# A nanobody against the PpiC domain of SurA

The surface this nanobody covers lies on the PpiC domain of the chaperone SurA from Methylococcus capsulatus, where a hydrophobic patch is flanked by loops bearing charged side chains and exposed backbone. All structures and binding effects here are computed predictions, not laboratory measurements.

Target: LTKTHVRHILIRPNEVLSDEDAKNKLLALKTRIENGDDFAELARGHSDDKGSAIKGGDLGWVKPGALVPPFEEAMNALDENQLSDPVQTQFGWHLIQVLE

Starting nanobody: EVQLVESGGGLVQPGGSLRLSCAASGFTFSSYYMGWFRQAPGQEREFVAWIDWDGSDTYYSDSAKGRFTISRDNAKNTVYLQMNSLKPEDTGVYFCAKARTILSVSSDEISWGQGTQVTVSS

The predicted pose of the binder on its target:
């Protein structure tokens, strides 16, 4: 019912980066953030979603039903400031964080 | 006012090709993801392809990979979908889409065109 403020980092598998490699890259980024690295800087440097990467991964405030189901389900399961495990969508692998 | 006008649909035999175009106006074209969705009779509208603002990255559904190519011409405010090796299951109305993020699925987040009919039938 309420809007959610969310950000993410997308890693796309490709010919030289497998699905497993993309997932492991996100796990490494998650560990770096948990150890104090800045999510927004890592998104600018690593995220394959160029539209949000330049904004530190920020997707803004989103209404229920606005985003692809696997992403939205993972987002809705997070507490404020919690980082997700790697989440797969049809676009690749995502690290998700709810900000409010 | 945002306008997205699709063209290039038609009737084609299986294995054939079509090129769809979408002329865009009313917004800063180079600041948005552009894409294509399709809707088959009795089905929900489904993702086909996205292309980022400068054309450097593209995203395809599993059914489109290897057969369809999205491109854009920012000087002409136009996005294209080249469809090759068409199959009967590709039949549907194809909609041009504009969004801030590839993750969007709601009409509040996506602007749509009127659609163009593609029919693949022997």
């Amino acid at each position: 019912l309420t809007k959610t403020h969310v950000r993410h980092i997308l890693i796309r598998p490709n010919e030289v980066l497998s699905d497993e490699d993309a997932k492991n890259k996100l796990l490494a980024l998650k560990t770096r953030i948990e150890n104090g690295d800045d999510f927004a800087e890592l998104a600018r440097g690593h995220s394959d979603d160029k539209g949000s990467a330049i904004k530190g991964g920020d997707l803004g405030w989103v209404k229920p039903g606005a985003l692809v189901p696997p992403f939205e389900e993972a987002m809705n399961a997070l507490d404020e400031n919690q980082l997700s495990d790697p989440v797969q969508t049809q676009f690749g692998w995502h690290l998700i964080q709810v900000l409010e | 006012e945002v306008q997205l006008v699709e063209s290039g649909g038609g009737l084609v035999q299986p294995g054939g090709s079509l090129r769809l175009s979408c002329a865009a106006s009313g917004f800063t074209f180079s600041s948005y993801y552009m894409g294509w969705f399709r809707q088959a009779p009795g089905q929900e509208r489904e993702f086909v392809a996205w292309i980022d603002w400068d054309g450097s990255d593209t995203y395809y559904s599993d059914s489109a990979k290897g057969r369809f190519t999205i491109s854009r011409d920012n000087a002409k405010n136009t996005v294209y979908l080249q469809m090759n090796s068409l199959k009967p299951e590709d039949t549907g109305v194809y909609f041009c889409a504009k969004a801030r993020t590839i993750l969007s699925v709601s009409s509040d987040e996506i602007s749509w065109g009127q659609g163009t009919q593609v029919t693949v039938s022997s």

Numbering is sequential along each chain, not by an antibody scheme. The binder's CDR3 loop lies across target A66, L67, V68, F71 and F91, while CDR1 and CDR2 meet target R12 and the D48–G51 loop. Each mutant is built on and compared with the running best, initially the starting nanobody.

## Y33I/D52R

After Y33I/D52R, the binder shows a large loss in predicted affinity. Binder Y33 normally hydrogen-bonds to target D49 and the K50 and G51 backbone, while binder D52 pairs with K50. Isoleucine cannot make those bonds, and arginine brings like charges together. Either may matter, but the mutant cannot be placed reliably.

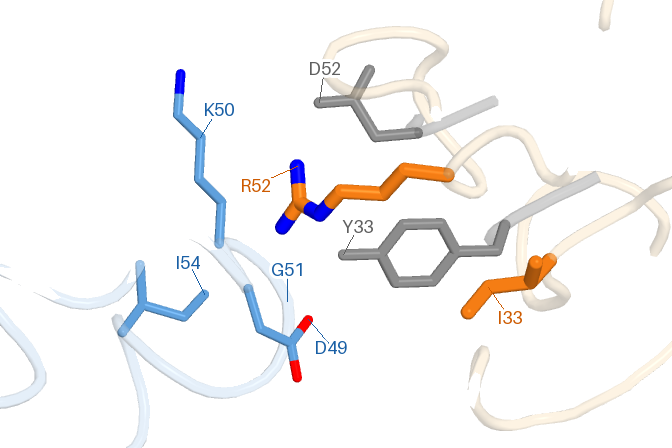
Y33I/D52R near target D49, K50 and G51, with old side chains gray, new ones orange and target residues blue. These views use one predicted model apiece and draw its polar contacts as dashes; the text counts only contacts that most of the models share.

## W50Y

On this prediction, W50Y would make binding much weaker. Both rings rest against target F91, so the contacts alone do not explain the loss. The broader tryptophan may fill the space better.

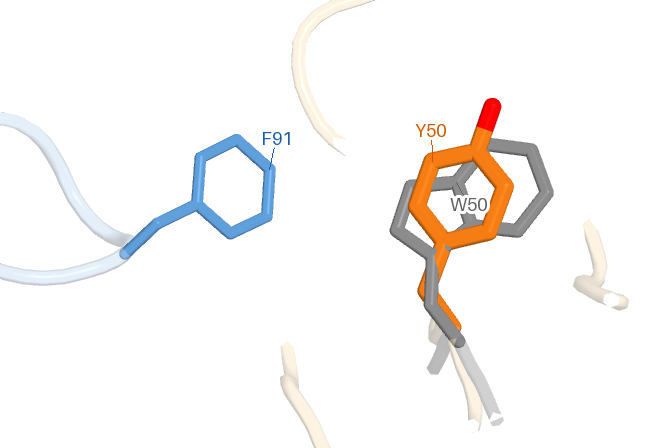
W50Y beside target F91.

## D108A

The computed effect of D108A on binding is unfavorable. Alanine gives up a salt bridge to target K63, and binder F47 also loses contact with target Q90. The charge pair probably helps anchor CDR3.

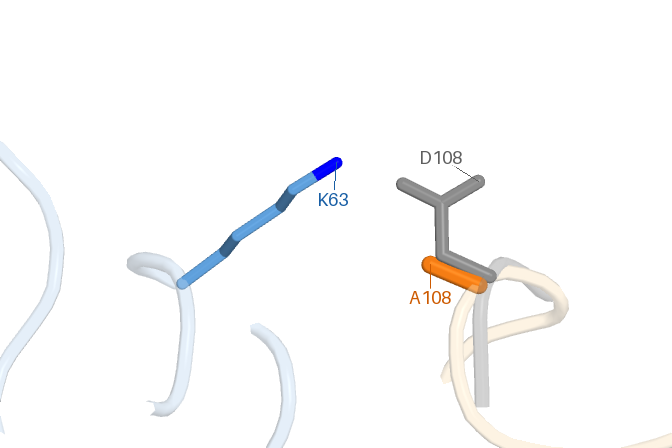
D108A beside target K63.

## R100A/S106V

R100A/S106V is predicted to leave a much weaker binder. Beforehand, binder R100 only grazes target L59, and binder S106 brushes target G65 and A66. Such light contacts explain little, and the mutant has no dependable docking arrangement to inspect.

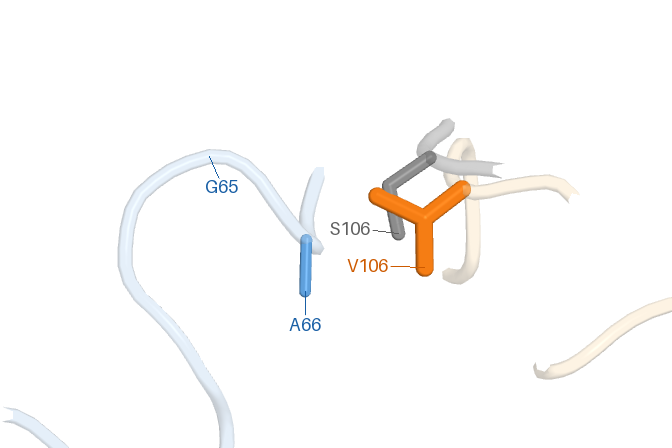
S106V near target G65 and A66.

## Y33R/V105G

With the running best as the baseline, Y33R/V105G sharply lowers modelled affinity. The binding geometry becomes uncertain. Besides replacing the tyrosine that bonds to target D49, the mutant removes the valine side chain lying against target L67 and V68. Flexible glycine may also loosen the backbone pairing with target A66.

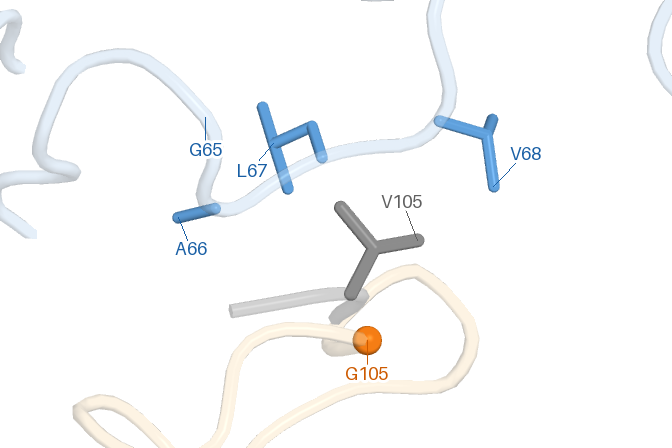
V105G along target G65, A66, L67 and V68.

## D57Y/S104I

The D57Y/S104I mutant is expected to bind less tightly than the running best. Binder position 57 trades its salt bridge with target R12 for packing, while position 104 still only skims target A66 and L67. Hydrogen bonds from binder S56 to target K50 and binder T58 to R12 disappear. New ones, from binder Y59 to R12 and binder S106 to A66, apparently fail to compensate.

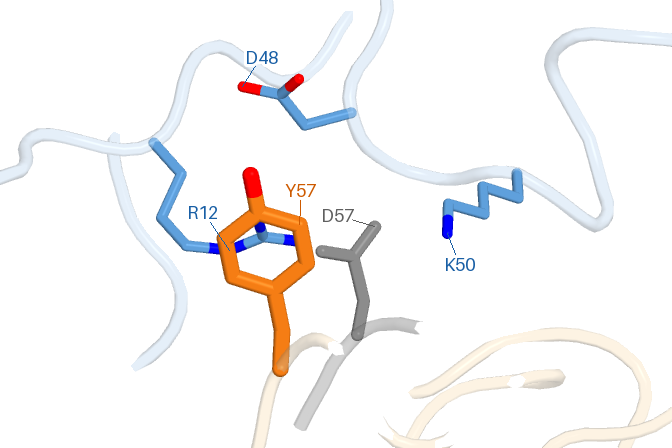
D57Y among target R12, D48 and K50.

## S56G/S106V

After S56G/S106V, computed affinity falls steeply. Glycine removes the hydroxyl that bonds to target K50, and valine puts a branched, nonpolar group beside target G65 and A66. Without a trustworthy model of the complex, their effects are hard to separate.

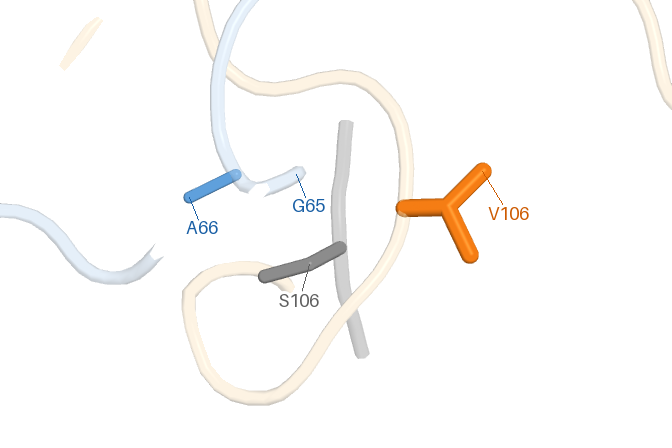
S106V beside target G65 and A66.

## Y33E/D57E

Y33E/D57E would make binding far weaker, according to the prediction. No clear binding mode emerges. Glutamate at binder position 57 keeps the charge that pairs with target R12, though on a longer arm. At position 33, it replaces a hydrogen-bond donor and may repel target D49.

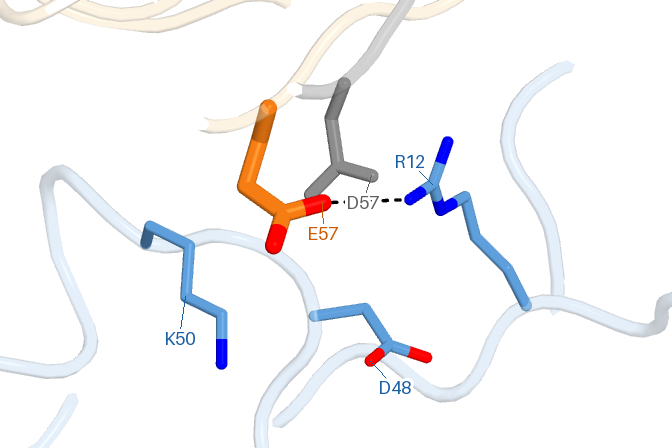
D57E among target R12, D48 and K50.

## Y33G/D52P

The predicted effect of Y33G/D52P is strongly unfavorable. Glycine removes the ring lying on target G51 and the hydroxyl reaching target D49. Proline replaces a partner of target K50 and could distort CDR2. These remain inferences, since the mutant's placement is unresolved.

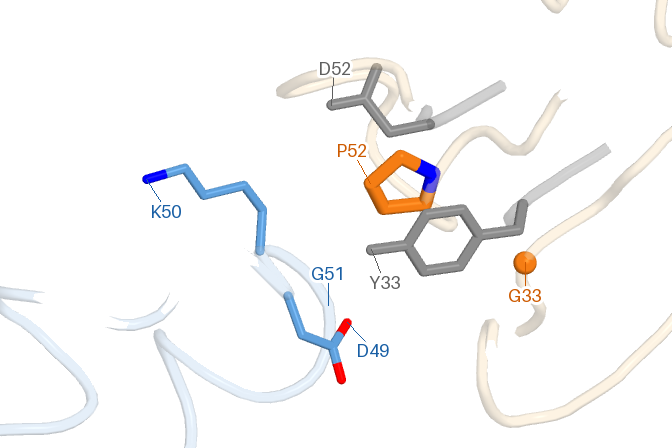
Y33G/D52P near target D49, K50 and G51.

## Y33D/R100V

Y33D/R100V leaves a far weaker binder in the calculation. Again there is no credible docked structure. Aspartate is probably too short to reproduce the tyrosine's bonds and shares the charge of target D49. Replacing binder R100, which lightly touches target L59, may also contribute. The starting nanobody remains the running best.

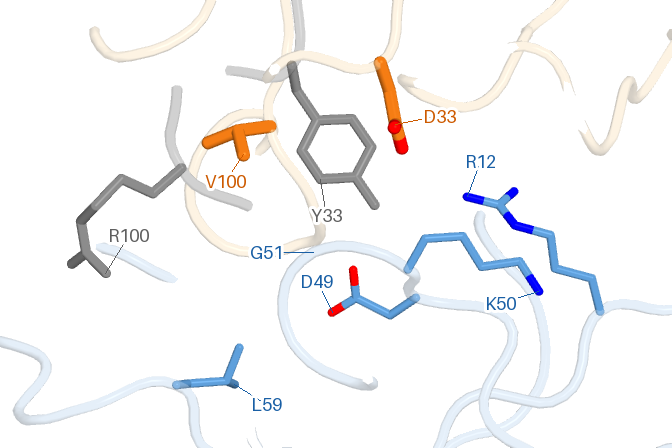
Y33D/R100V with target D49, K50, G51 and L59.

## W53L

Against the running best, W53L raises predicted affinity. Tryptophan spreads over target K50, G51 and I54, whereas leucine touches only G51. The contacts do not explain the gain, though a smaller side chain may sit more easily against this loop. W53L is carried forward.

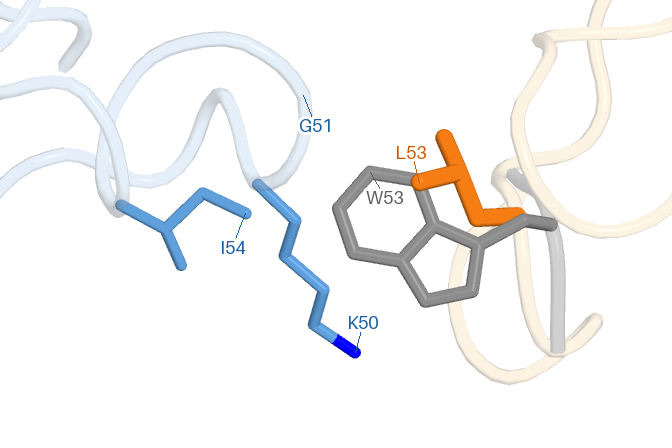
W53L beside target K50, G51 and I54.

## D52A/T101I

The D52A/T101I mutant is expected to bind more tightly than the running best. Alanine surrenders a salt bridge to target K50. Isoleucine keeps threonine's contact with target L59 and reaches target L67, while binder L103 gains packing against target V68. Better hydrophobic contact may outweigh the lost charge pair, but neither substitution is tested alone. Both are kept.

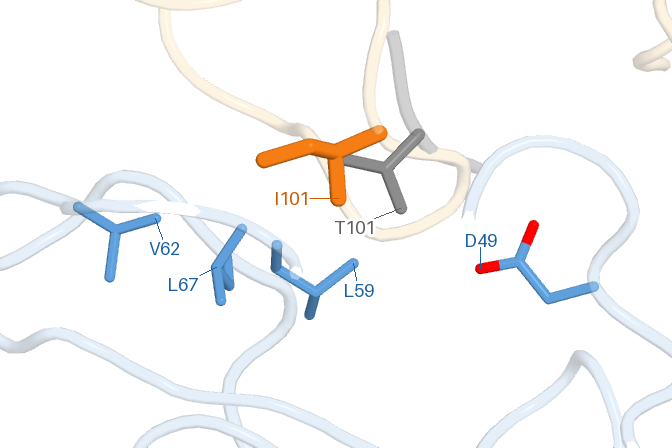
T101I among target D49, L59, V62 and L67.

## L103Y

After L103Y, the binder shows a large drop in modelled affinity. Leucine nestles among target L67, V68, F71, F91 and H94. Tyrosine keeps most of these contacts and adds hydrogen bonds to target H8 and D49, but both it and binder I101 lose L67. Perhaps the ring crowds the pocket, or burying its hydroxyl costs more than the bonds repay.

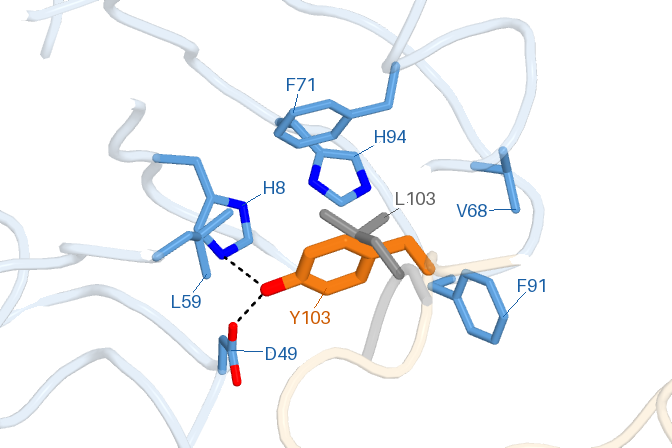
L103Y among target H8, D49, V68, F71, F91 and H94.

## I102M

On this prediction, I102M would make little difference to binding. Both side chains lean on target F91, suggesting that this spot accepts different hydrophobic shapes. The running best keeps isoleucine.

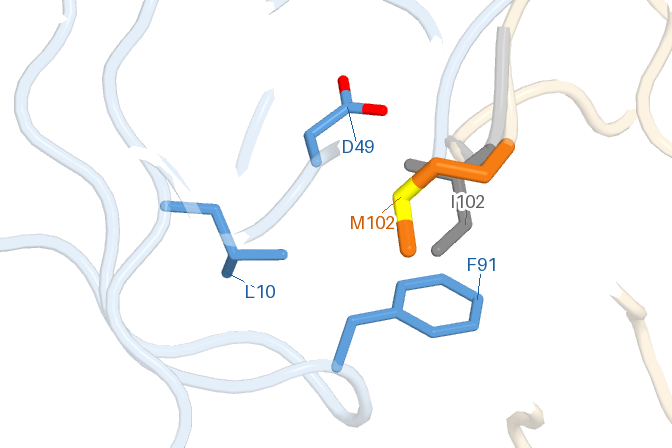
I102M near target L10, D49 and F91.

## D57W/R100Y

The computed effect of D57W/R100Y is highly unfavorable. In the running best, binder D57 now pairs with target K50, and binder R100 hydrogen-bonds to the backbone of target L59. Bulky, uncharged rings plausibly disrupt both interactions, although the mutant's own contacts cannot be established.

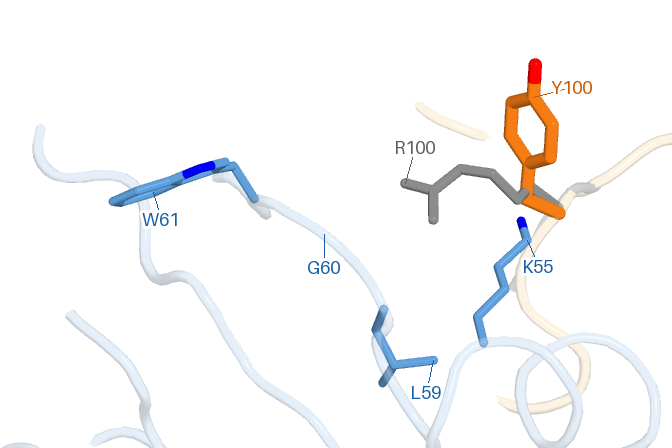
R100Y laid onto the earlier design's pose, near target K55, L59, G60 and W61.

## S104A/S106N

S104A/S106N is predicted to yield a stronger binder. Alanine, like serine, scarcely meets target A66 and L67, but asparagine turns a glancing contact into a hydrogen bond with the backbone of target G65. Binder V105 also gains packing on A66. These gains may outweigh the contacts lost between binder Y33 and the target K50 backbone, binder L53 and target G51, and binder I101 and L67. Both substitutions are kept, with their separate contributions unknown.

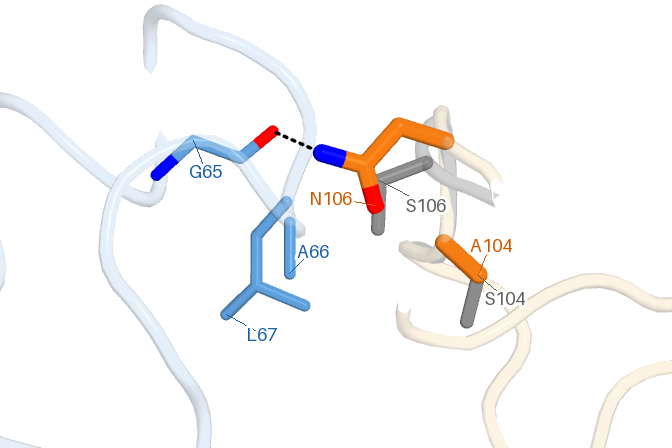
S104A/S106N along target G65, A66 and L67.

## Y33F/L53S

Relative to the running best, Y33F/L53S greatly lowers computed affinity. Phenylalanine still lies on target G51 but cannot hydrogen-bond to its backbone or to target D49. Serine loses leucine's faint contact with G51, and binder D57 stops packing against target K50. The missing tyrosine hydroxyl is a likely cause, though L53S may share responsibility. Neither is kept.

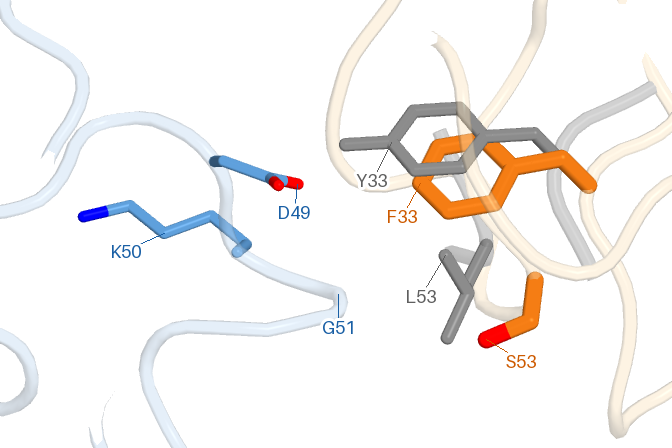
Y33F/L53S beside target D49, K50 and G51.

## The final design and what the target wants

The overall best carries D52A/W53L/T101I/S104A/S106N and is predicted to bind far better than the starting nanobody, with a confidently modelled interface.

Final nanobody: EVQLVESGGGLVQPGGSLRLSCAASGFTFSSYYMGWFRQAPGQEREFVAWIALDGSDTYYSDSAKGRFTISRDNAKNTVYLQMNSLKPEDTGVYFCAKARIILAVNSDEISWGQGTQVTVSS

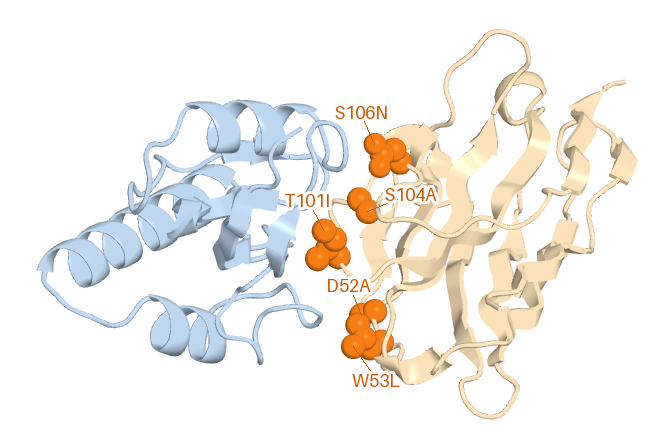
The final complex, with the target pale blue, the binder pale orange and side chains that differ from the start as orange spheres.

The predictions favor an aliphatic CDR3 core: binder I101 against target L59, L103 in the pocket around target F71 and H94, and V105 over target L67 and V68, secured by backbone pairing with target A66 and V68. Target F91 is suited by tryptophan at binder position 50 and isoleucine or methionine at 102, alongside the untested F47 and Y59.

Around this core, they favor polar partners: binder Y33 for target D49, S56 and D57 for target K50, and R100 and N106 for exposed target backbone. Aspartate is preferred to alanine at binder position 108, and leucine to tryptophan at 53, while alanine is accommodated at 52 and 104.

They disfavor tyrosine at binder positions 50 and 103. Every mutant that replaces Y33, D57 or R100, or introduces V106, also fares worse, although each carries a second substitution. Extra contacts alone do not ensure better predicted binding; size and polarity appear to need matching to each site.